The target is a YtkA-like domain-containing protein from an unclassified Bdellovibrio, and the sequence used here may be a single domain of it.

Target sequence: MRYVLVLLMALSFETAFAKKKGKAPEGCDMYFSQQKFCGVVTWTKKPVVVAAPTAKDAAEFDLKLWDLNQGRQLNKPAVLKADQQLVVSLYMPDMGHGSEPVVLKKDDKVPGLYHVTQVLFSMEGAWEIRGRIQQGTKTIDSAAMPFMFK

The site centers on the target's P93 to V103, a stretch that runs from a small helical turn through a short strand into a loop, with Q118, L120, S122 and M123 nearby. Facing it is a helical minibinder of 93 residues.

Starting binder: SLVRATPEQLARLTPEQRQVLEQLEGLLERFVEAKTEAEAEARDAEVKAFMNKVDDRFFGPEFLKLSEEEKARNRLLFHIMDQGFARAKKAQQ

Modelled complex:
């Protein structure tokens, strides 16, 4: 199965799924409501607006996932099952397209911590930083963080 | 025109990518020329469906395996298209 086809199916599923989500808990930048995972985004290299961005202008952020199944405190790292993976992407809802793929690396030592690099926004405007939790080819949960790039 | 590229930019793009720019120009012109809100929404949906295919073609999983020159070329394509899209949205308002 090609990544392109899976992405299109996941986007359609995410739209319908997002309409049924409850409100995100306070302090969650991204909320995976099925797993009850709270994602917190910390920019480690801030986005910058330049006229013709190249790879050297790419932003970077850390994504820390917290498990809220046993309380709302951000103190229990979320751990994906062995057959699950996190996918992060950038999307412009008003334009109907994303940006180039980001690079996602799970931290070797800190549970629930992911380093997201090569974050390039192609133009100013309203974006979503999107997260999907996949099990095999199926998206089982999703979250989005609105982000105004200006 | 709504989609604008310099001769230097066009020379850097592939023939396939130049055709993408030509197709987008036509779609954006029809969007801007829409006479009703319903027509504008239908044209906007056509533009988004086209852009979704372009996104899959040039920013899909294969992107990470491209050379730096190929990556830069795809970024240039999207830069040009995004400026065209912005011009079309302003012209419709």
């Amino acid at each position: 199965m090609r990544y392109v086809l899976v992405l299109l199916m996941a986007l359609s599923f995410e739209t319908a799924f997002a309409k049924k989500k409850g409100k995100a808990p306070e302090g969650c930048d991204m909320y995976f409501s099925q797993q009850k995972f709270c994602g917190v985004v910390t920019w480690t290299k801030k986005p910058v607006v330049v006229a013709a961005p190249t790879a050297k202008d790419a932003a970077e952020f850390d994504l820390k996932l917290w498990d809220l199944n046993q309380g709302r405190q951000l103190n229990k790292p979320a751990v994906l099952k062995a057959d699950q993976q996190l996918v992060v992407s950038l999307y412009m809802p008003d334009m109907g397209h994303g940006s180039e793929p980001v690079v996602l690396k799970k931290d070797d030592k800190v549970p629930g911590l992911y380093h997201v690099t090569q974050v390039l926004f192609s133009m100013e405007g309203a974006w979503e930083i999107r997260g999907r939790i996949q099990q095999g080819t199926k998206t089982i949960d999703s979250a989005a963080m609105p982000f105004m790039f200006k | 025109s709504l989609v604008r590229a310099t001769p230097e930019q066009l020379a850097r793009l592939t023939p396939e990518q130049r055709q993408v720019l030509e197709q987008l120009e036509g779609l954006l012109e029809r969007f801007v020329e829409a006479k009703t809100e319903a027509e504008a929404e239908a044209r906007d949906a056509e533009v988004k469906a086209f852009m979704n295919k372009v996104d899959d073609r040039f920013f899909g999983p294969e992107f990470l395996k491209l050379s730096e020159e190929e990556k830069a070329r795809n970024r240039l394509l999207f830069h040009i298209m995004d400026q065209g899209f912005a011009r079309a949205k302003k012209a419709q308002q």

All structures and binding outcomes here are computed predictions, and none has been measured. Each variant is built on the current lead and compared with it, beginning with the starting binder.

The binder bearing P61F+F85V is predicted to engage the target about as tightly as the current lead does. Position 61, in the binder's fourth helix, has no steady contact with either residue. In the fifth helix, valine rests against the target's M95 just as phenylalanine did, so a large ring may be unnecessary there. The pose shifts and adds contacts with the target's D94 and M95, to no net benefit, and neither swap is kept.

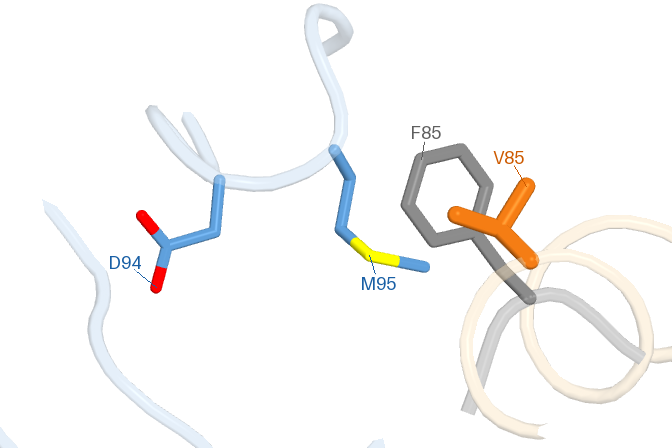
F85V beside the target's D94 and M95, with the old side chain in gray, the new one in orange and target residues in blue. These views use one predicted model apiece and draw its polar contacts as dashes; the text goes by what most predictions agree on, which may be fewer bonds.

If D56E is applied, binding is expected to stay flat. This swap in the third helix lengthens an acidic side chain, but neither version holds a steady contact with the target. The pose moves, and D56 stays.

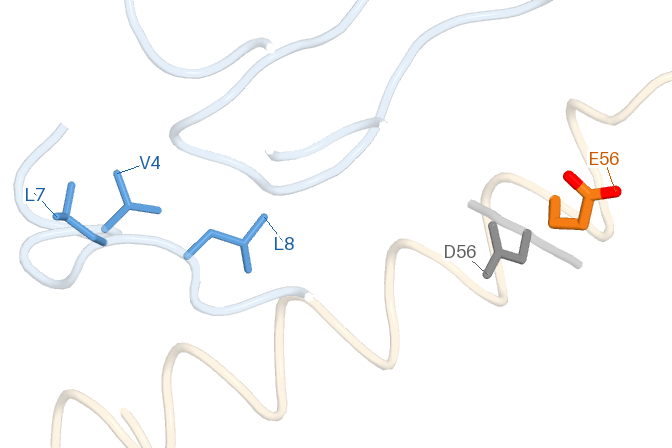
D56E with the target's V4, L7 and L8.

Predicted binding strength for K48W is lower than for the current lead. The lysine, in the third helix, lies against the target's G96. Tryptophan touches V6, M9 and M95 as well and hydrogen bonds to the backbone of P93, but the pose shifts and the binder's D82 loses its hydrogen bond to the target's S122. The extra bulk may gain local contacts at the expense of the overall fit.

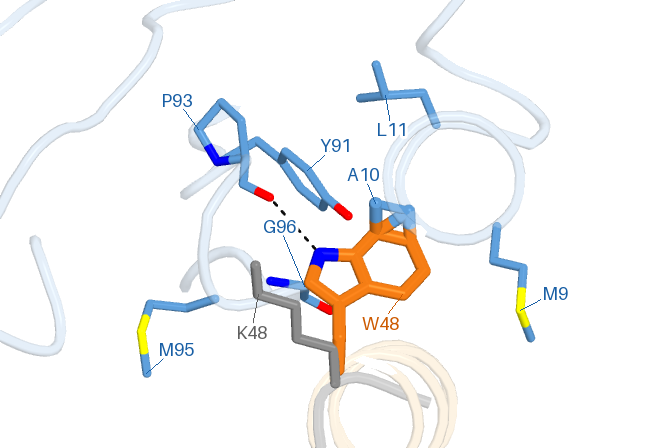
K48W among target residues including M9, P93, M95 and G96.

Relative to the current lead, R75E makes the modelled interaction far weaker. R75, in the fifth helix, forms a salt bridge with the target's E100, and with glutamate in its place no reliable pose emerges. Turning an attractive charge pair into a repulsive one is the likely cause.

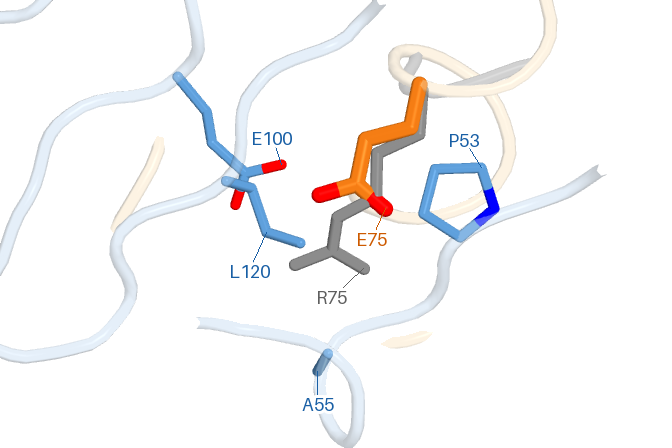
R75E laid onto the earlier design's pose, with the target's P53, A55, E100 and L120.

L64K comes out equivalent to the current lead in predicted binding. The leucine, in the fourth helix, sits against the target's P101, whereas lysine only grazes V102 in a shifted pose. That hydrophobic contact seems replaceable, but nothing is gained and L64 stays.

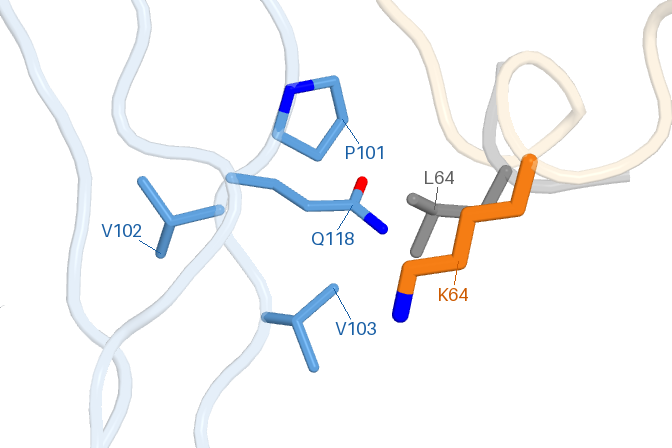
L64K near the target's P101, V102, V103 and Q118.

For R75E+D82L, the interface is predicted to bind far worse, with no trustworthy pose. Besides reversing the charge opposite the target's E100, this variant removes an aspartate that hydrogen bonds to H97 and S122 and touches M123. R75E alone already does comparable damage, so we learn little about leucine at 82 except that it offers no rescue.

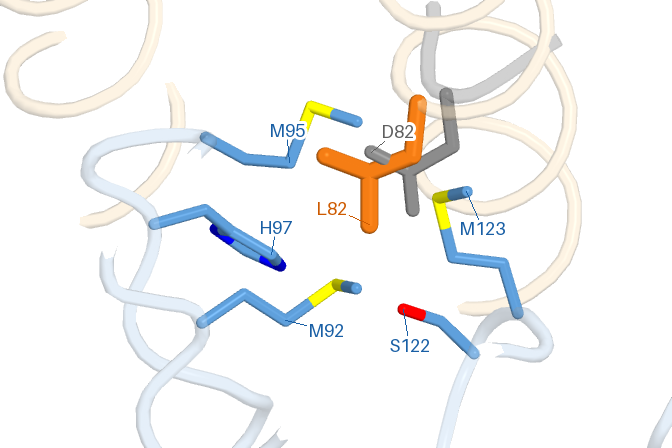
D82L with the target's M92, M95, H97, S122 and M123.

The binder bearing K48A is predicted to hold the target far less tightly than the current lead does. Alanine removes both the charge and most of the side chain that lay against the target's G96, and the complex has no dependable pose. The lysine evidently matters more than its modest contact suggests.

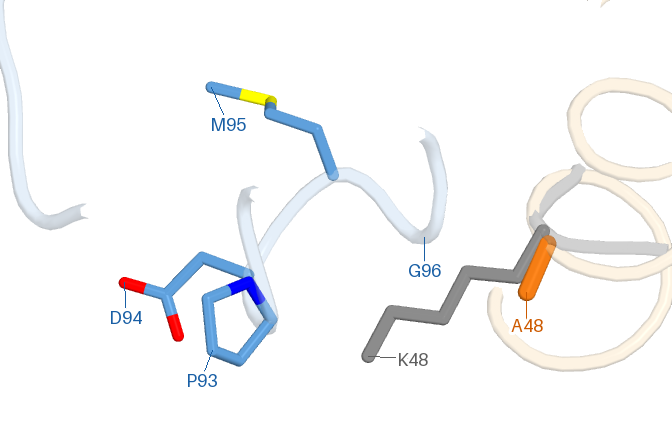
K48A laid onto the earlier design's pose, with the target's P93, D94, M95 and G96.

With F59H+D82R applied, computed binding stays about level. Histidine, in the third helix, keeps phenylalanine's contacts with the target's S99 and E100. Arginine at 82 retains the hydrogen bond to S122 and lies against M95, H97 and M123, though it no longer hydrogen bonds to H97. The shifted pose adds contacts elsewhere, including a backbone hydrogen bond between the binder's N52 and the target's G96. The swaps could be individually neutral or could offset each other, and neither is kept.

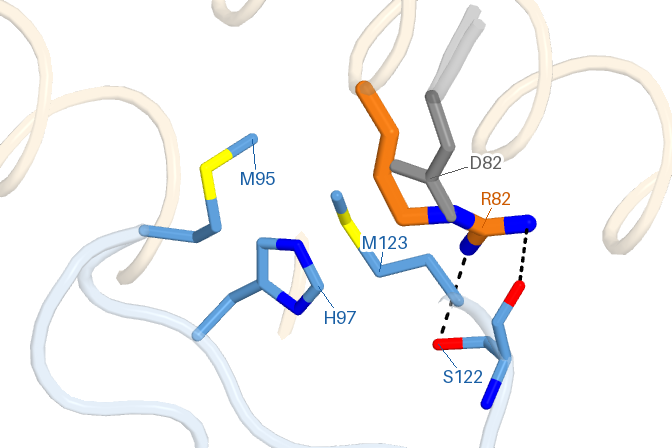
D82R with the target's M95, H97, S122 and M123.

Modelled binding strength for K48E is far lower than for the current lead, and no convincing pose replaces the one with lysine against the target's G96. Tryptophan, alanine and glutamate all lack lysine's positive charge, and all fare worse. A plausible reading is that a slender, positive side chain suits this spot close to the target's acidic D94.

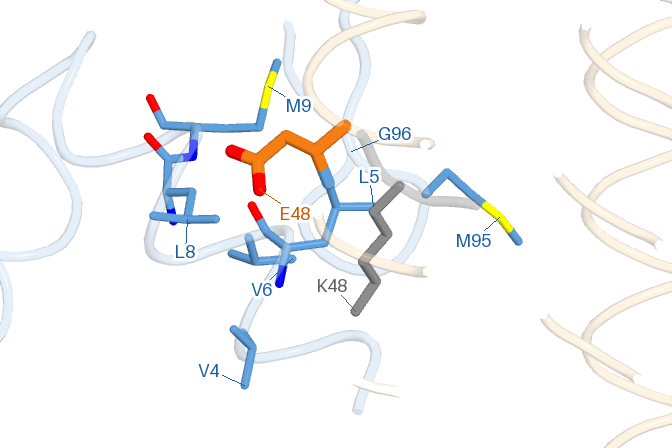
K48E with target residues including V6, M9, M95 and G96.

Relative to the current lead, F59Y makes the predicted interaction far stronger. Tyrosine covers the target's S99 and E100 as phenylalanine did. Elsewhere, the binder's K48 reaches D94, M51 meets G96 and N52 hydrogen bonds to Y91, while D55 stops packing against G98 and D82 loses its bond to S122. A ring with a polar tip may suit this polar loop, but the hydroxyl has no evident bonding partner, so the contacts do not fully explain the size of the gain. F59Y becomes the current lead.

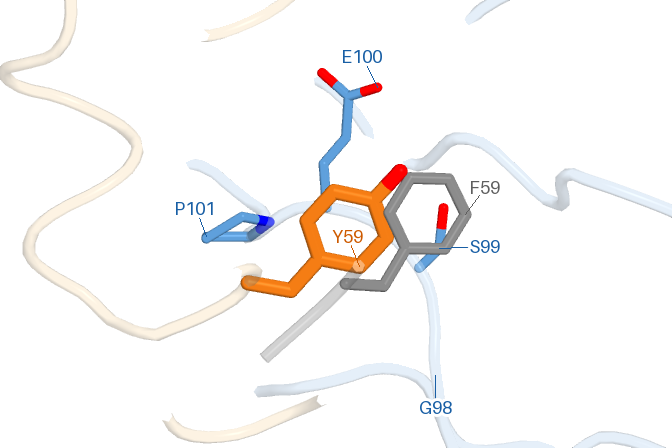
F59Y against the target's G98, S99, E100 and P101.

L64Q comes out worse than the new lead in predicted binding. Glutamine trades leucine's contact with the target's P101 for a hydrogen bond to the backbone of V102, and the pose shifts. Lysine was tolerated here in the earlier background, so polarity alone is an unlikely explanation. The new bond may favor a less suitable placement.

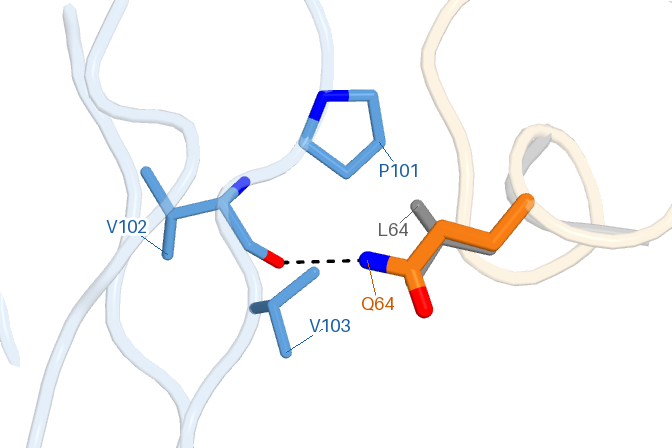
L64Q beside the target's P101, V102 and V103.

For Y59V, the modelled interface binds far worse. Valine still touches the target's S99 and E100, but the pose shifts, the binder's M51 leaves G96, and N52 loses its hydrogen bonds to Y91 and the G96 backbone. A short, branched side chain probably cannot seat the third helix the way a flat ring does.

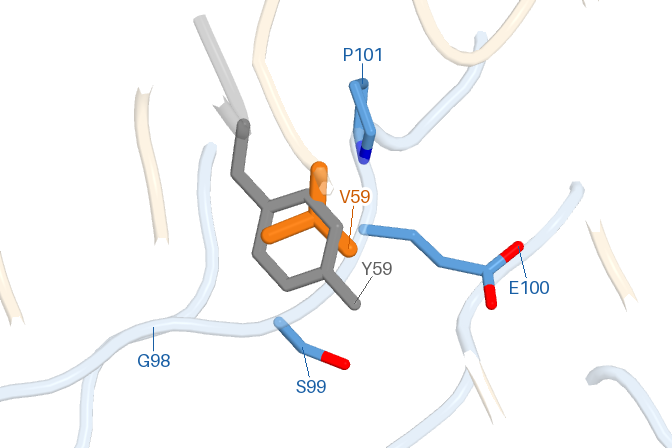
Y59V against the target's G98, S99, E100 and P101.

The binder bearing E41R+F78M is expected to engage the target about as tightly as the current lead does. In the third helix, arginine gives up glutamate's contact with the target's M9, while in the fifth, methionine takes over phenylalanine's place against H97. As the pose shifts, the binder's K89 gains a hydrogen bond to the D94 backbone, but the M51 contact with G96 and the N52 bond to Y91 disappear. Gains and losses may cancel, and the lead is unchanged.

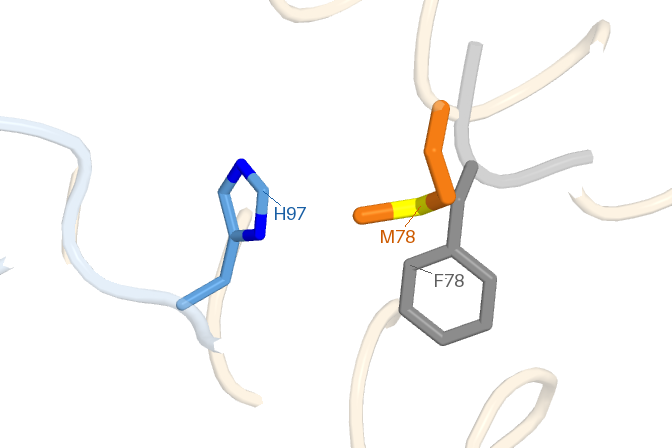
F78M beside the target's H97.

If D55H is applied, predicted binding goes up. The aspartate, in the third helix, touches the target's H97 and hydrogen bonds to the backbone of G98. Histidine lies against both residues and bonds to the backbone of S99 instead. The pose shifts, with the same gain at K89 and losses at M51 and N52 as in the previous variant, which points to the histidine itself as the advantage. Its ring probably covers the exposed glycine better while still offering a hydrogen bond. D55H joins F59Y in the current lead.

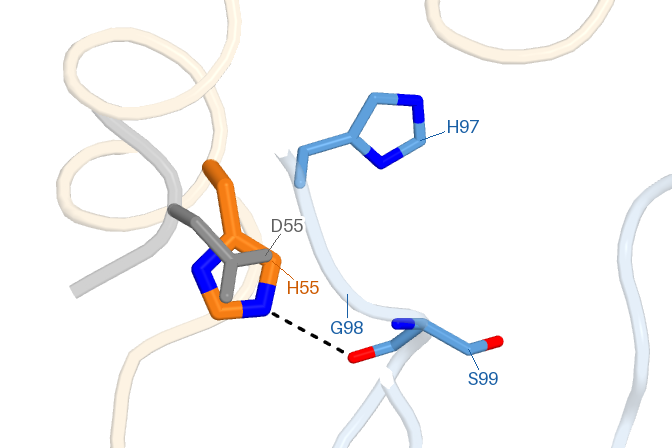
D55H along the target's H97, G98 and S99.

Computed binding strength for N52G+K71R is higher than for the current lead. N52 now only brushes the target's G96 and H97, whereas glycine makes a backbone-to-backbone hydrogen bond with G96. In the fifth helix, K71 has no steady contact, but arginine reaches the target's Q118 with a hydrogen bond. The binder's H55 also moves its bond from the S99 backbone to that of G98. Closer approach at 52 and longer reach at 71 could both help, though neither is tested alone. Both are carried forward.

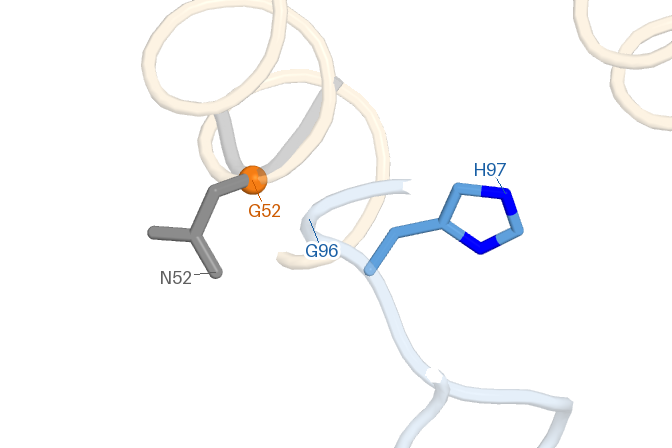
N52G beside the target's G96 and H97.

Relative to the current lead, R57K makes the predicted interaction neither stronger nor weaker. The swap preserves a positive charge in the third helix, and neither side chain steadily touches the target, so R57 stays.

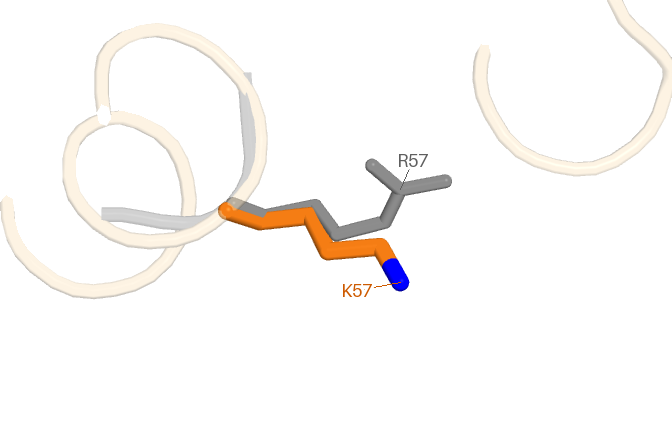
R57K, with no target residue close enough to be drawn.

The best design overall carries N52G+D55H+F59Y+K71R. It has a confidently modelled interface and is predicted to bind far better than the starting binder.

Final binder: SLVRATPEQLARLTPEQRQVLEQLEGLLERFVEAKTEAEAEARDAEVKAFMGKVHDRFYGPEFLKLSEEERARNRLLFHIMDQGFARAKKAQQ

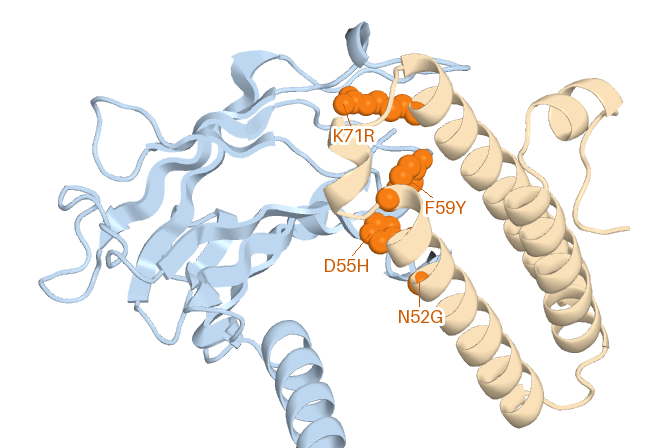
The whole final complex, with the target in pale blue, the binder in pale orange and side chains that differ from the start as orange spheres.

For this target, the predictions favor a binder that lines the D94 to P101 stretch and keeps a positive residue near each of its acidic side chains: the binder's K48 by D94, and R75 paired with E100. Along the third helix, they favor tyrosine at 59 over the target's S99 and E100, and histidine at 55 over H97 and G98. Glycine at 52, against the target's G96, and arginine at 71, reaching Q118, are supported as a pair.

Around that core, the binder's M51 and F78 flank the target's H97, D82 hydrogen bonds to it, F63 and L64 cover P101, F85 meets M95, and K89 bonds to the D94 backbone. Positions 78, 82 and 85 look more forgiving, though they are changed only in combinations, and conservative swaps at 56 and 57 make no predicted difference. The things to avoid are an acid at 48 or 75, a tiny or bulky replacement for K48, a small branched residue at 59, and glutamine at 64.